# Mutations in a minibinder against a Streptomyces TetR-like domain

The surface this binder covers is mostly helical, with leucine, phenylalanine and valine side chains lying among charged and polar ones, and a loop at one edge. It belongs to the tetracyclin repressor-like C-terminal domain-containing protein of Streptomyces sp. CS147. All structures and binding effects described here are predicted by computation, and none is measured in a laboratory.

Target sequence: MLDSEGHSLGLDGLGEGDVLVEPLGQTGGDRQQLAAAVRAFHRQASGSAHFARLVSIEAATDSPRLEFLYALIEPVNDAVRPLFDRLAADGTLRPMPWYVFHFLITGSCGLYGQLPLARRLGRPDETNGTAEADLLAGLVLAACFTGEPPASV

Starting binder, 90 residues: MSKKLKKLNKEIEENMDDPDAVDFDFIFKIMSEIMELLSETDDDSDEEIEEIAKEARKEYKKKKKELNNKVYLKFYKKLAELYLKALKKK

Here is the predicted structure of the unmutated complex.
């Protein structure tokens, strides 16, 4: 039985080379990058019931699948958490633990995994999900920032 | 199942070298596609899934101080490939 000796494992090559760590494809300072991350999360959640359901419902069970879910989340946390830490330290964000910030960002997206309940609460069938996601992201950012959050682009 | 993995791998390969393409929108999209693969599998593989995730996270933690956009995508691609390989052993 041949092993996979001809296959690149990818993980062996992680971090090799001269490239230093940079923010994920966004220009601007910490404020703009954090807001971009929040808005991107809400946009993705509004377009994928699987994503929304997994983030809110699947994470409620302490199962082997939670370890896999966290493996997906951990690199994003590593990219975003330094932004959060600096902005909290300089007073731009309200003081809170990282996990509180995480759940403020992700909590409202639970509606996209619970559309039958949202409908009973009055959500129209023809709702523009993108506009709704932008509204929710803006409300969460306003709650987290001590001043005016960055405008969406 | 294998079609979705091939689509995911193609999407990563087509964009990983373009710094303007790899932003938070793209990363969350890739995560969503991997989560969809996870949602379509039987619970029979849960213990192996946990082992794969633990091993991938261990290697990620060793390398994370050298992270860049390509490292994020290579990590997600590897995680999906290990997951599919585990399913085939059944």
């Amino acid at each position: 039985m041949l092993d996979s000796e001809g296959h690149s494992l990818g993980l062996d090559g992680l971090g090799e080379g001269d490239v230093l760590v940079e923010p994920l494809g966004q220009t601007g300072g910490d404020r703009q990058q954090l807001a971009a991350a929040v808005r991107a999360f809400h946009r993705q959640a509004s377009g994928s019931a699987h994503f929304a359901r997994l983030v809110s419902i699947e994470a409620a069970t302490d199962s082997p699948r939670l370890e896999f879910l966290y493996a997906l989340i951990e690199p994003v946390n590593d990219a975003v958490r330094p932004l959060f830490d600096r902005l909290a330290a300089d007073g731009t964000l309200r003081p809170m633990p990282w996990y509180v910030f995480h759940f403020l960002i992700t909590g409202s997206c639970g509606l996209y995994g619970q559309l039958p309940l949202a409908r009973r609460l009055g959500r129209p069938d023809e709702t523009n999900g993108t506009a709704e996601a932008d509204l929710l992201a803006g409300l969460v950012l306003a709650a987290c920032f001590t001043g005016e959050p960055p405008a969406s682009v | 199942m294998s079609k979705k993995l091939k689509k995911l791998n193609k999407e990563i390969e087509e964009n990983m070298d373009d710094p303007d393409a790899v932003d938070f929108d793209f990363i969350f999209k890739i995560m969503s596609e991997i989560m969809e693969l996870l949602s379509e599998t039987d619970d029979d593989s849960d213990e192996e899934i946990e082992e794969i995730a633990k091993e991938a996270r261990k290697e990620y933690k060793k390398k994370k101080k050298e992270l860049n956009n390509k490292v994020y995508l290579k990590f997600y691609k590897k995680l999906a490939e290990l997951y599919l390989k585990a399913l085939k052993k059944k």

The binder meets the target through its second, third and fourth helices and nearby loops. Each variant carries one binder mutation and is compared with the incumbent, the best design up to that point.

## p.Phe28Gln

In the second helix, p.Phe28Gln comes out behind in the prediction. The phenylalanine rests against target Ala40, Phe41, Gln44 and Val76. Glutamine keeps the other contacts but loses Val76, and binder Ser32 gives up its hydrogen bonds to target Gln44 and Ser48. A polar amide probably fills this largely nonpolar site less well than an aromatic ring does. The starting design remains the incumbent.

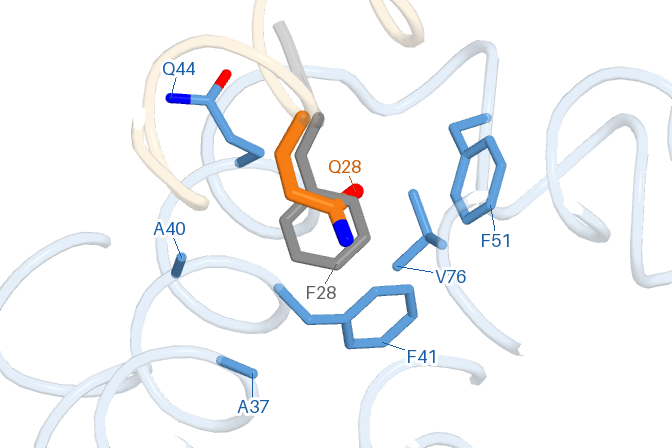
Binder p.Phe28Gln, with the old side chain gray, the new one orange, and target residues including Ala40, Phe41, Gln44 and Val76 blue. Dashes in these pictures mark polar contacts in a single prediction; a bond that most other predictions lack is treated as absent in the text.

## p.Met35Leu

Further along that helix, p.Met35Leu comes out level in the prediction. Methionine reaches into a hydrophobic cluster of target Phe51, Leu54, Val55, Leu69 and Leu72. The shorter leucine misses Val55 but holds the rest, which appears sufficient. Elsewhere, binder Val22 loses its backbone hydrogen bond to target Gly25. Methionine stays.

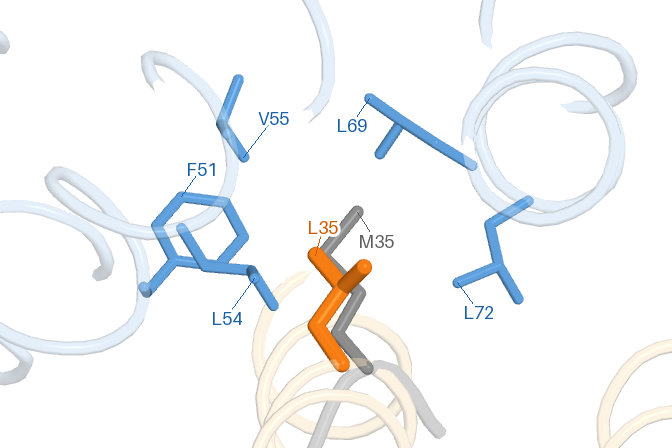
Binder p.Met35Leu beside target Phe51, Leu54, Val55, Leu69 and Leu72.

## p.Phe75Tyr

The prediction puts p.Phe75Tyr, in the fourth helix, about even with the incumbent. Both rings lie against target Ala71 and Pro75, and tyrosine adds a hydrogen bond to the Ala71 backbone. That bond may only repay the cost of drawing a hydroxyl out of water. Phenylalanine is retained.

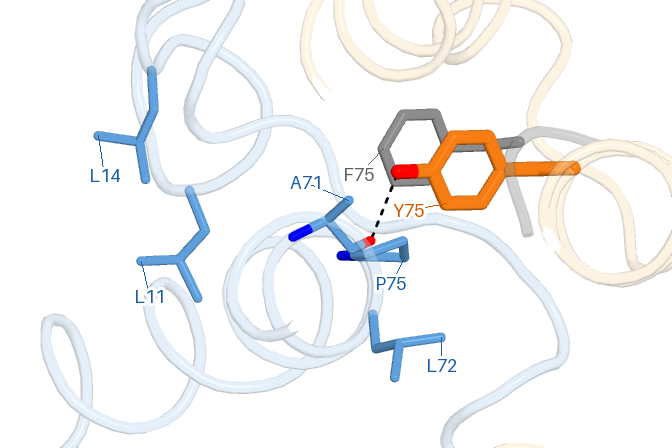
Binder p.Phe75Tyr with target Ala71, Leu72 and Pro75.

## p.Ile34Glu

With p.Ile34Glu, in the second helix, the design comes out far behind in the prediction. Isoleucine sits against target Phe68 and Leu72. The glutamate variant cannot be placed reliably on the target, so its contacts are unknown. A likely cause is the cost of burying a negative charge against these nonpolar side chains. The mutation is discarded.

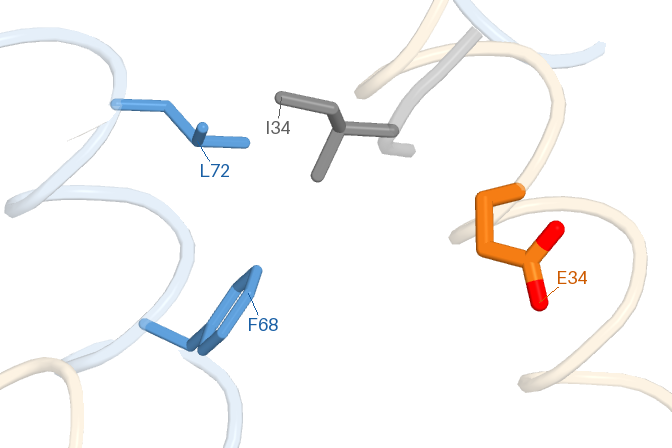
Binder p.Ile34Glu, laid onto the earlier design's pose, next to target Phe68 and Leu72.

## p.Val22Thr

The loop mutation p.Val22Thr also falls behind in the prediction. Valine's backbone hydrogen bond with target Gly25 gives way to a bond from threonine to the backbone of target Pro23, and binder Phe24 loses touch with target Gln26. The hydroxyl may draw the loop into a less favorable position. Losing the Gly25 bond is unlikely to be the whole explanation, since p.Met35Leu loses it without penalty. Valine stays.

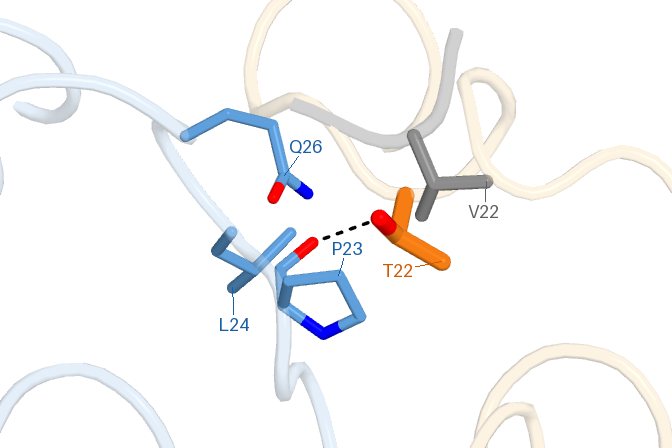
Binder p.Val22Thr near target Pro23, Leu24 and Gln26.

## p.Glu66Asp

In the loop before the fourth helix, p.Glu66Asp leaves the prediction essentially unchanged. Glutamate leans on target Gly15, whereas the shorter aspartate only grazes Gly15 and Glu16. Binder Asp23 meanwhile gains a backbone hydrogen bond with target Leu24. The Gly15 contact seems to contribute little, and the mutation is not kept.

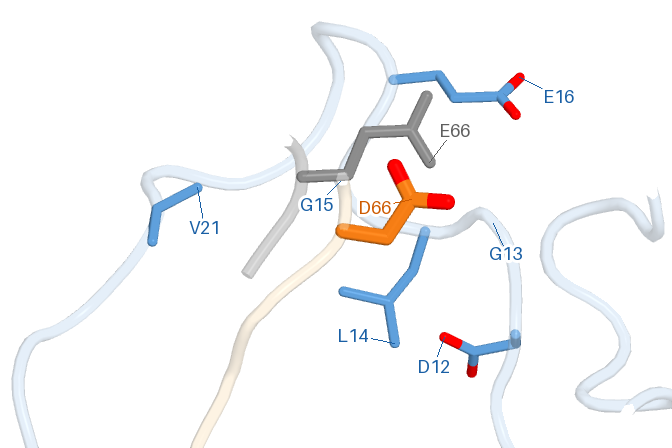
Binder p.Glu66Asp beside target Gly15 and Glu16.

## p.Asp46Asn

Near the start of the third helix, p.Asp46Asn comes out neither ahead nor behind in the prediction. Aspartate touches target Pro64 and Arg65 and forms a salt bridge with the arginine. Neutral asparagine keeps only Pro64. Salt bridges exposed to water are often worth little, which may be the case here. The incumbent is still the starting design.

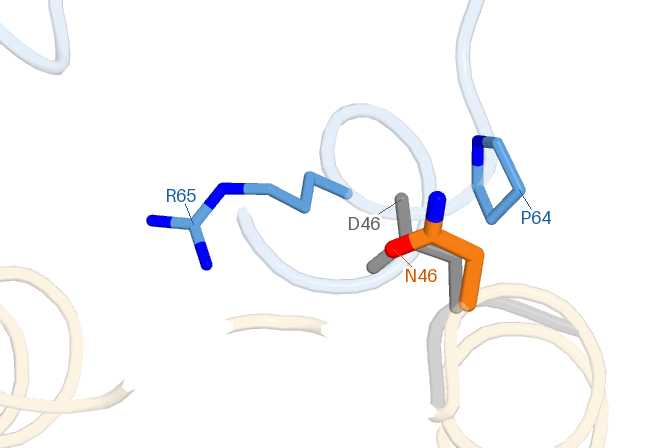
Binder p.Asp46Asn with target Pro64 and Arg65.

## p.Tyr72Ile

In the fourth helix, p.Tyr72Ile comes out ahead in the prediction. Isoleucine touches target Leu24 and Pro75, just as tyrosine does, so the differences lie elsewhere. Binder Leu67 gains contact with target Asp78 and Ala79, and binder Phe24 with target Ala36, while binder Met31 loses target Ile73. The smaller side chain may let this end of the binder settle closer. This variant becomes the incumbent.

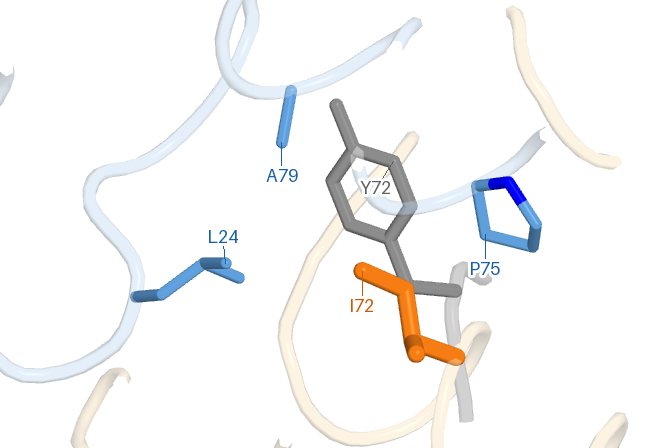
Binder p.Tyr72Ile among target Leu24, Pro75 and Ala79.

## p.Ala53Ser

Against the new incumbent, the third-helix mutation p.Ala53Ser lands behind in the prediction. Both residues touch target Glu67 and Phe68, and a close approach between the like charges of binder Glu50 and target Glu67 even disappears. The contacts therefore do not explain the result. Serine's weaker preference for helices, or an unpaired hydroxyl beside the ring, could be responsible. Alanine is retained.

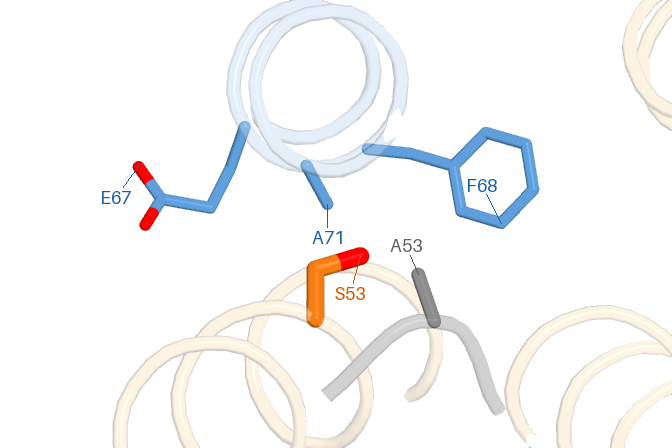
Binder p.Ala53Ser facing target Glu67, Phe68 and Ala71.

## p.Lys65Tyr

The loop mutation p.Lys65Tyr draws level with the incumbent in the prediction. Lysine only brushes target Gly15, Val19 and Leu20, and tyrosine finds no consistent partner. With so little contact either way, the ring presumably has nothing to add. Lysine stays.

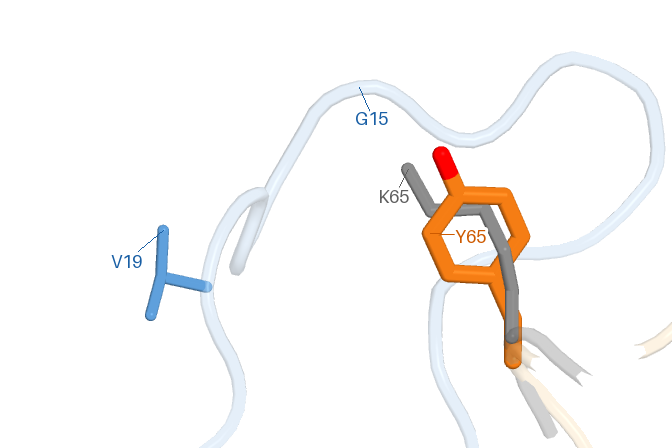
Binder p.Lys65Tyr near target Gly15 and Val19.

## p.Leu38Met

Late in the second helix, p.Leu38Met moves the design ahead in the prediction. Methionine preserves leucine's backbone hydrogen bond to target Arg65 and its contact with target Phe68, but no longer packs against the arginine. Binder Thr41 and Asp42 also lose hydrogen bonds to Arg65. These losses do not account for an improvement, although flexible methionine may fit the Phe68 ring more comfortably than branched leucine. The mutation joins p.Tyr72Ile in the incumbent.

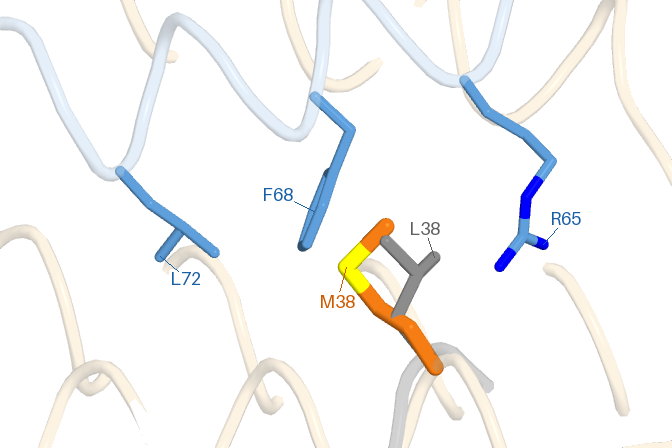
Binder p.Leu38Met with target Arg65, Phe68 and Leu72.

## p.Ser32Gly

For p.Ser32Gly, in the second helix, the prediction shows no real change. Serine hydrogen-bonds to target Gln44 and Ser48 and touches Phe51, while glycine merely skims Gln44 and Phe51. Those bonds appear dispensable, which suggests that their loss is not the main problem in p.Phe28Gln. Serine is kept.

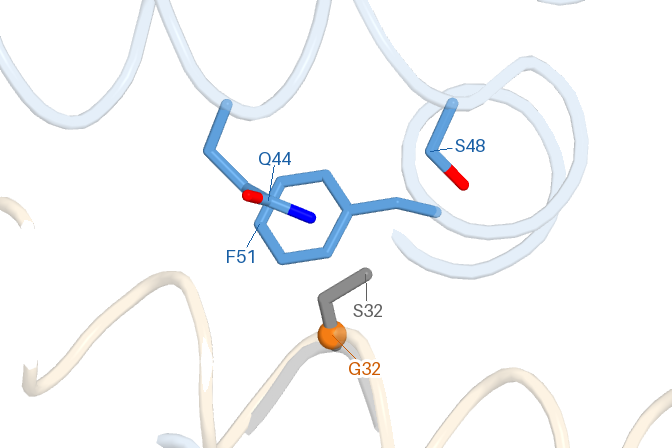
Binder p.Ser32Gly beside target Gln44, Ser48 and Phe51.

## p.Phe75His

Back in the fourth helix, p.Phe75His ties with the incumbent in the prediction. Histidine keeps target Pro75 and trades packing against target Ala71 for a hydrogen bond to its backbone. Binder Asp46 regains its salt bridge with target Arg65, and binder Ile52 reaches target Phe68. Together with the tyrosine result, this suggests that the site accepts rings of differing polarity. Phenylalanine remains.

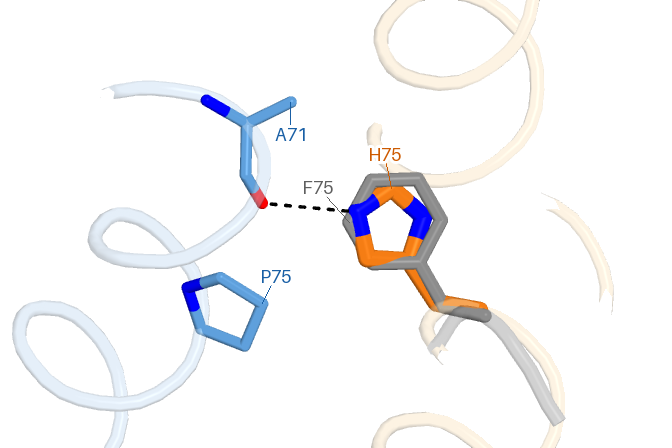
Binder p.Phe75His against target Ala71 and Pro75.

## p.Lys29Glu

The charge reversal p.Lys29Glu, in the second helix, comes out even in the prediction. Lysine and glutamate each make only glancing contact with target Gln44, and binder Glu36 picks up target His50. Charge probably matters little at such a marginal position. The incumbent is unchanged.

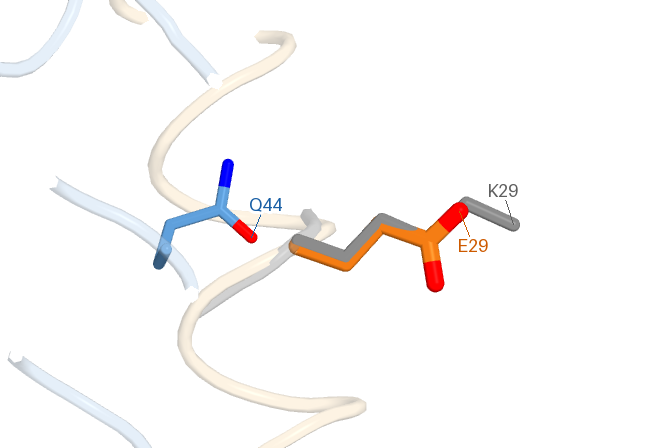
Binder p.Lys29Glu near target Gln44.

## p.Ile34Phe

In the same helix, p.Ile34Phe comes out on a par with the incumbent in the prediction. The ring meets target Phe68 and Leu72, as isoleucine does. Nearby contacts shift: binder Met31 gains target Ile73, for example, while binder Leu79 loses target Phe68. Set beside the glutamate result, this suggests that nonpolar character matters more here than exact shape. Isoleucine stays.

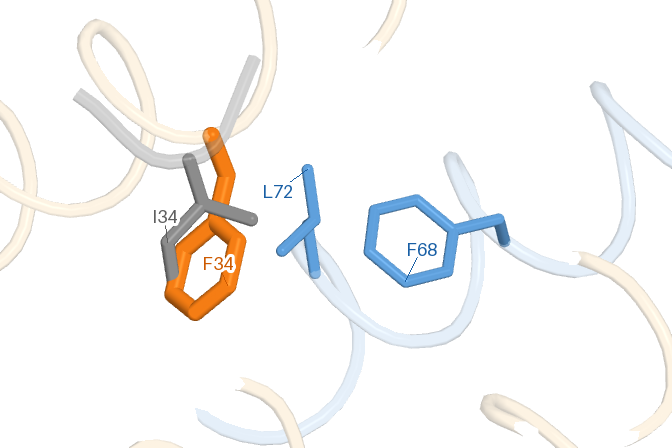
Binder p.Ile34Phe next to target Phe68 and Leu72.

## The resulting design

The best design carries p.Leu38Met and p.Tyr72Ile. It comes out far ahead of the starting design in the prediction, and its interface is modelled with confidence.

Final sequence: MSKKLKKLNKEIEENMDDPDAVDFDFIFKIMSEIMELMSETDDDSDEEIEEIAKEARKEYKKKKKELNNKVILKFYKKLAELYLKALKKK

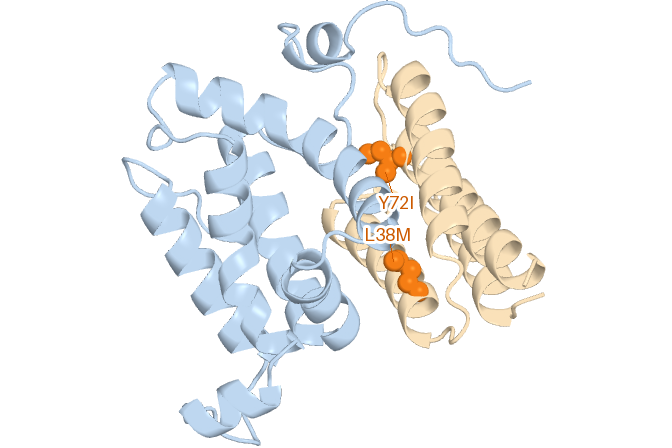
The final complex, with the target pale blue, the binder pale orange, and the side chains from p.Leu38Met and p.Tyr72Ile as orange spheres.

## What this target wants from a binder

The predictions favor a nonpolar face on the binder's second helix. Position 28 does better with phenylalanine than glutamine against target Phe41 and Val76. Position 34 takes isoleucine or phenylalanine against target Phe68 and Leu72, position 35 takes methionine or leucine in the cluster around target Phe51, and position 38 prefers methionine to leucine.

Elsewhere on the binder, the predictions favor alanine over serine at 53, isoleucine over tyrosine at 72, and valine over threonine at 22. All the rings tried at 75 serve about equally. Binder Phe24, Met31, Tyr76 and Leu79 also pack into the modelled interface, and binder Asp25, Arg57 and Lys64 form salt bridges, but none of these is tested by mutation.

The main thing to avoid is a charged or polar side chain at the snug nonpolar sites, above all glutamate at 34. Binder positions 29, 32, 46, 65 and 66 tolerate the changes tried. Extra hydrogen bonds do not by themselves improve predicted binding, and the fit of the nonpolar side chains appears to count for more.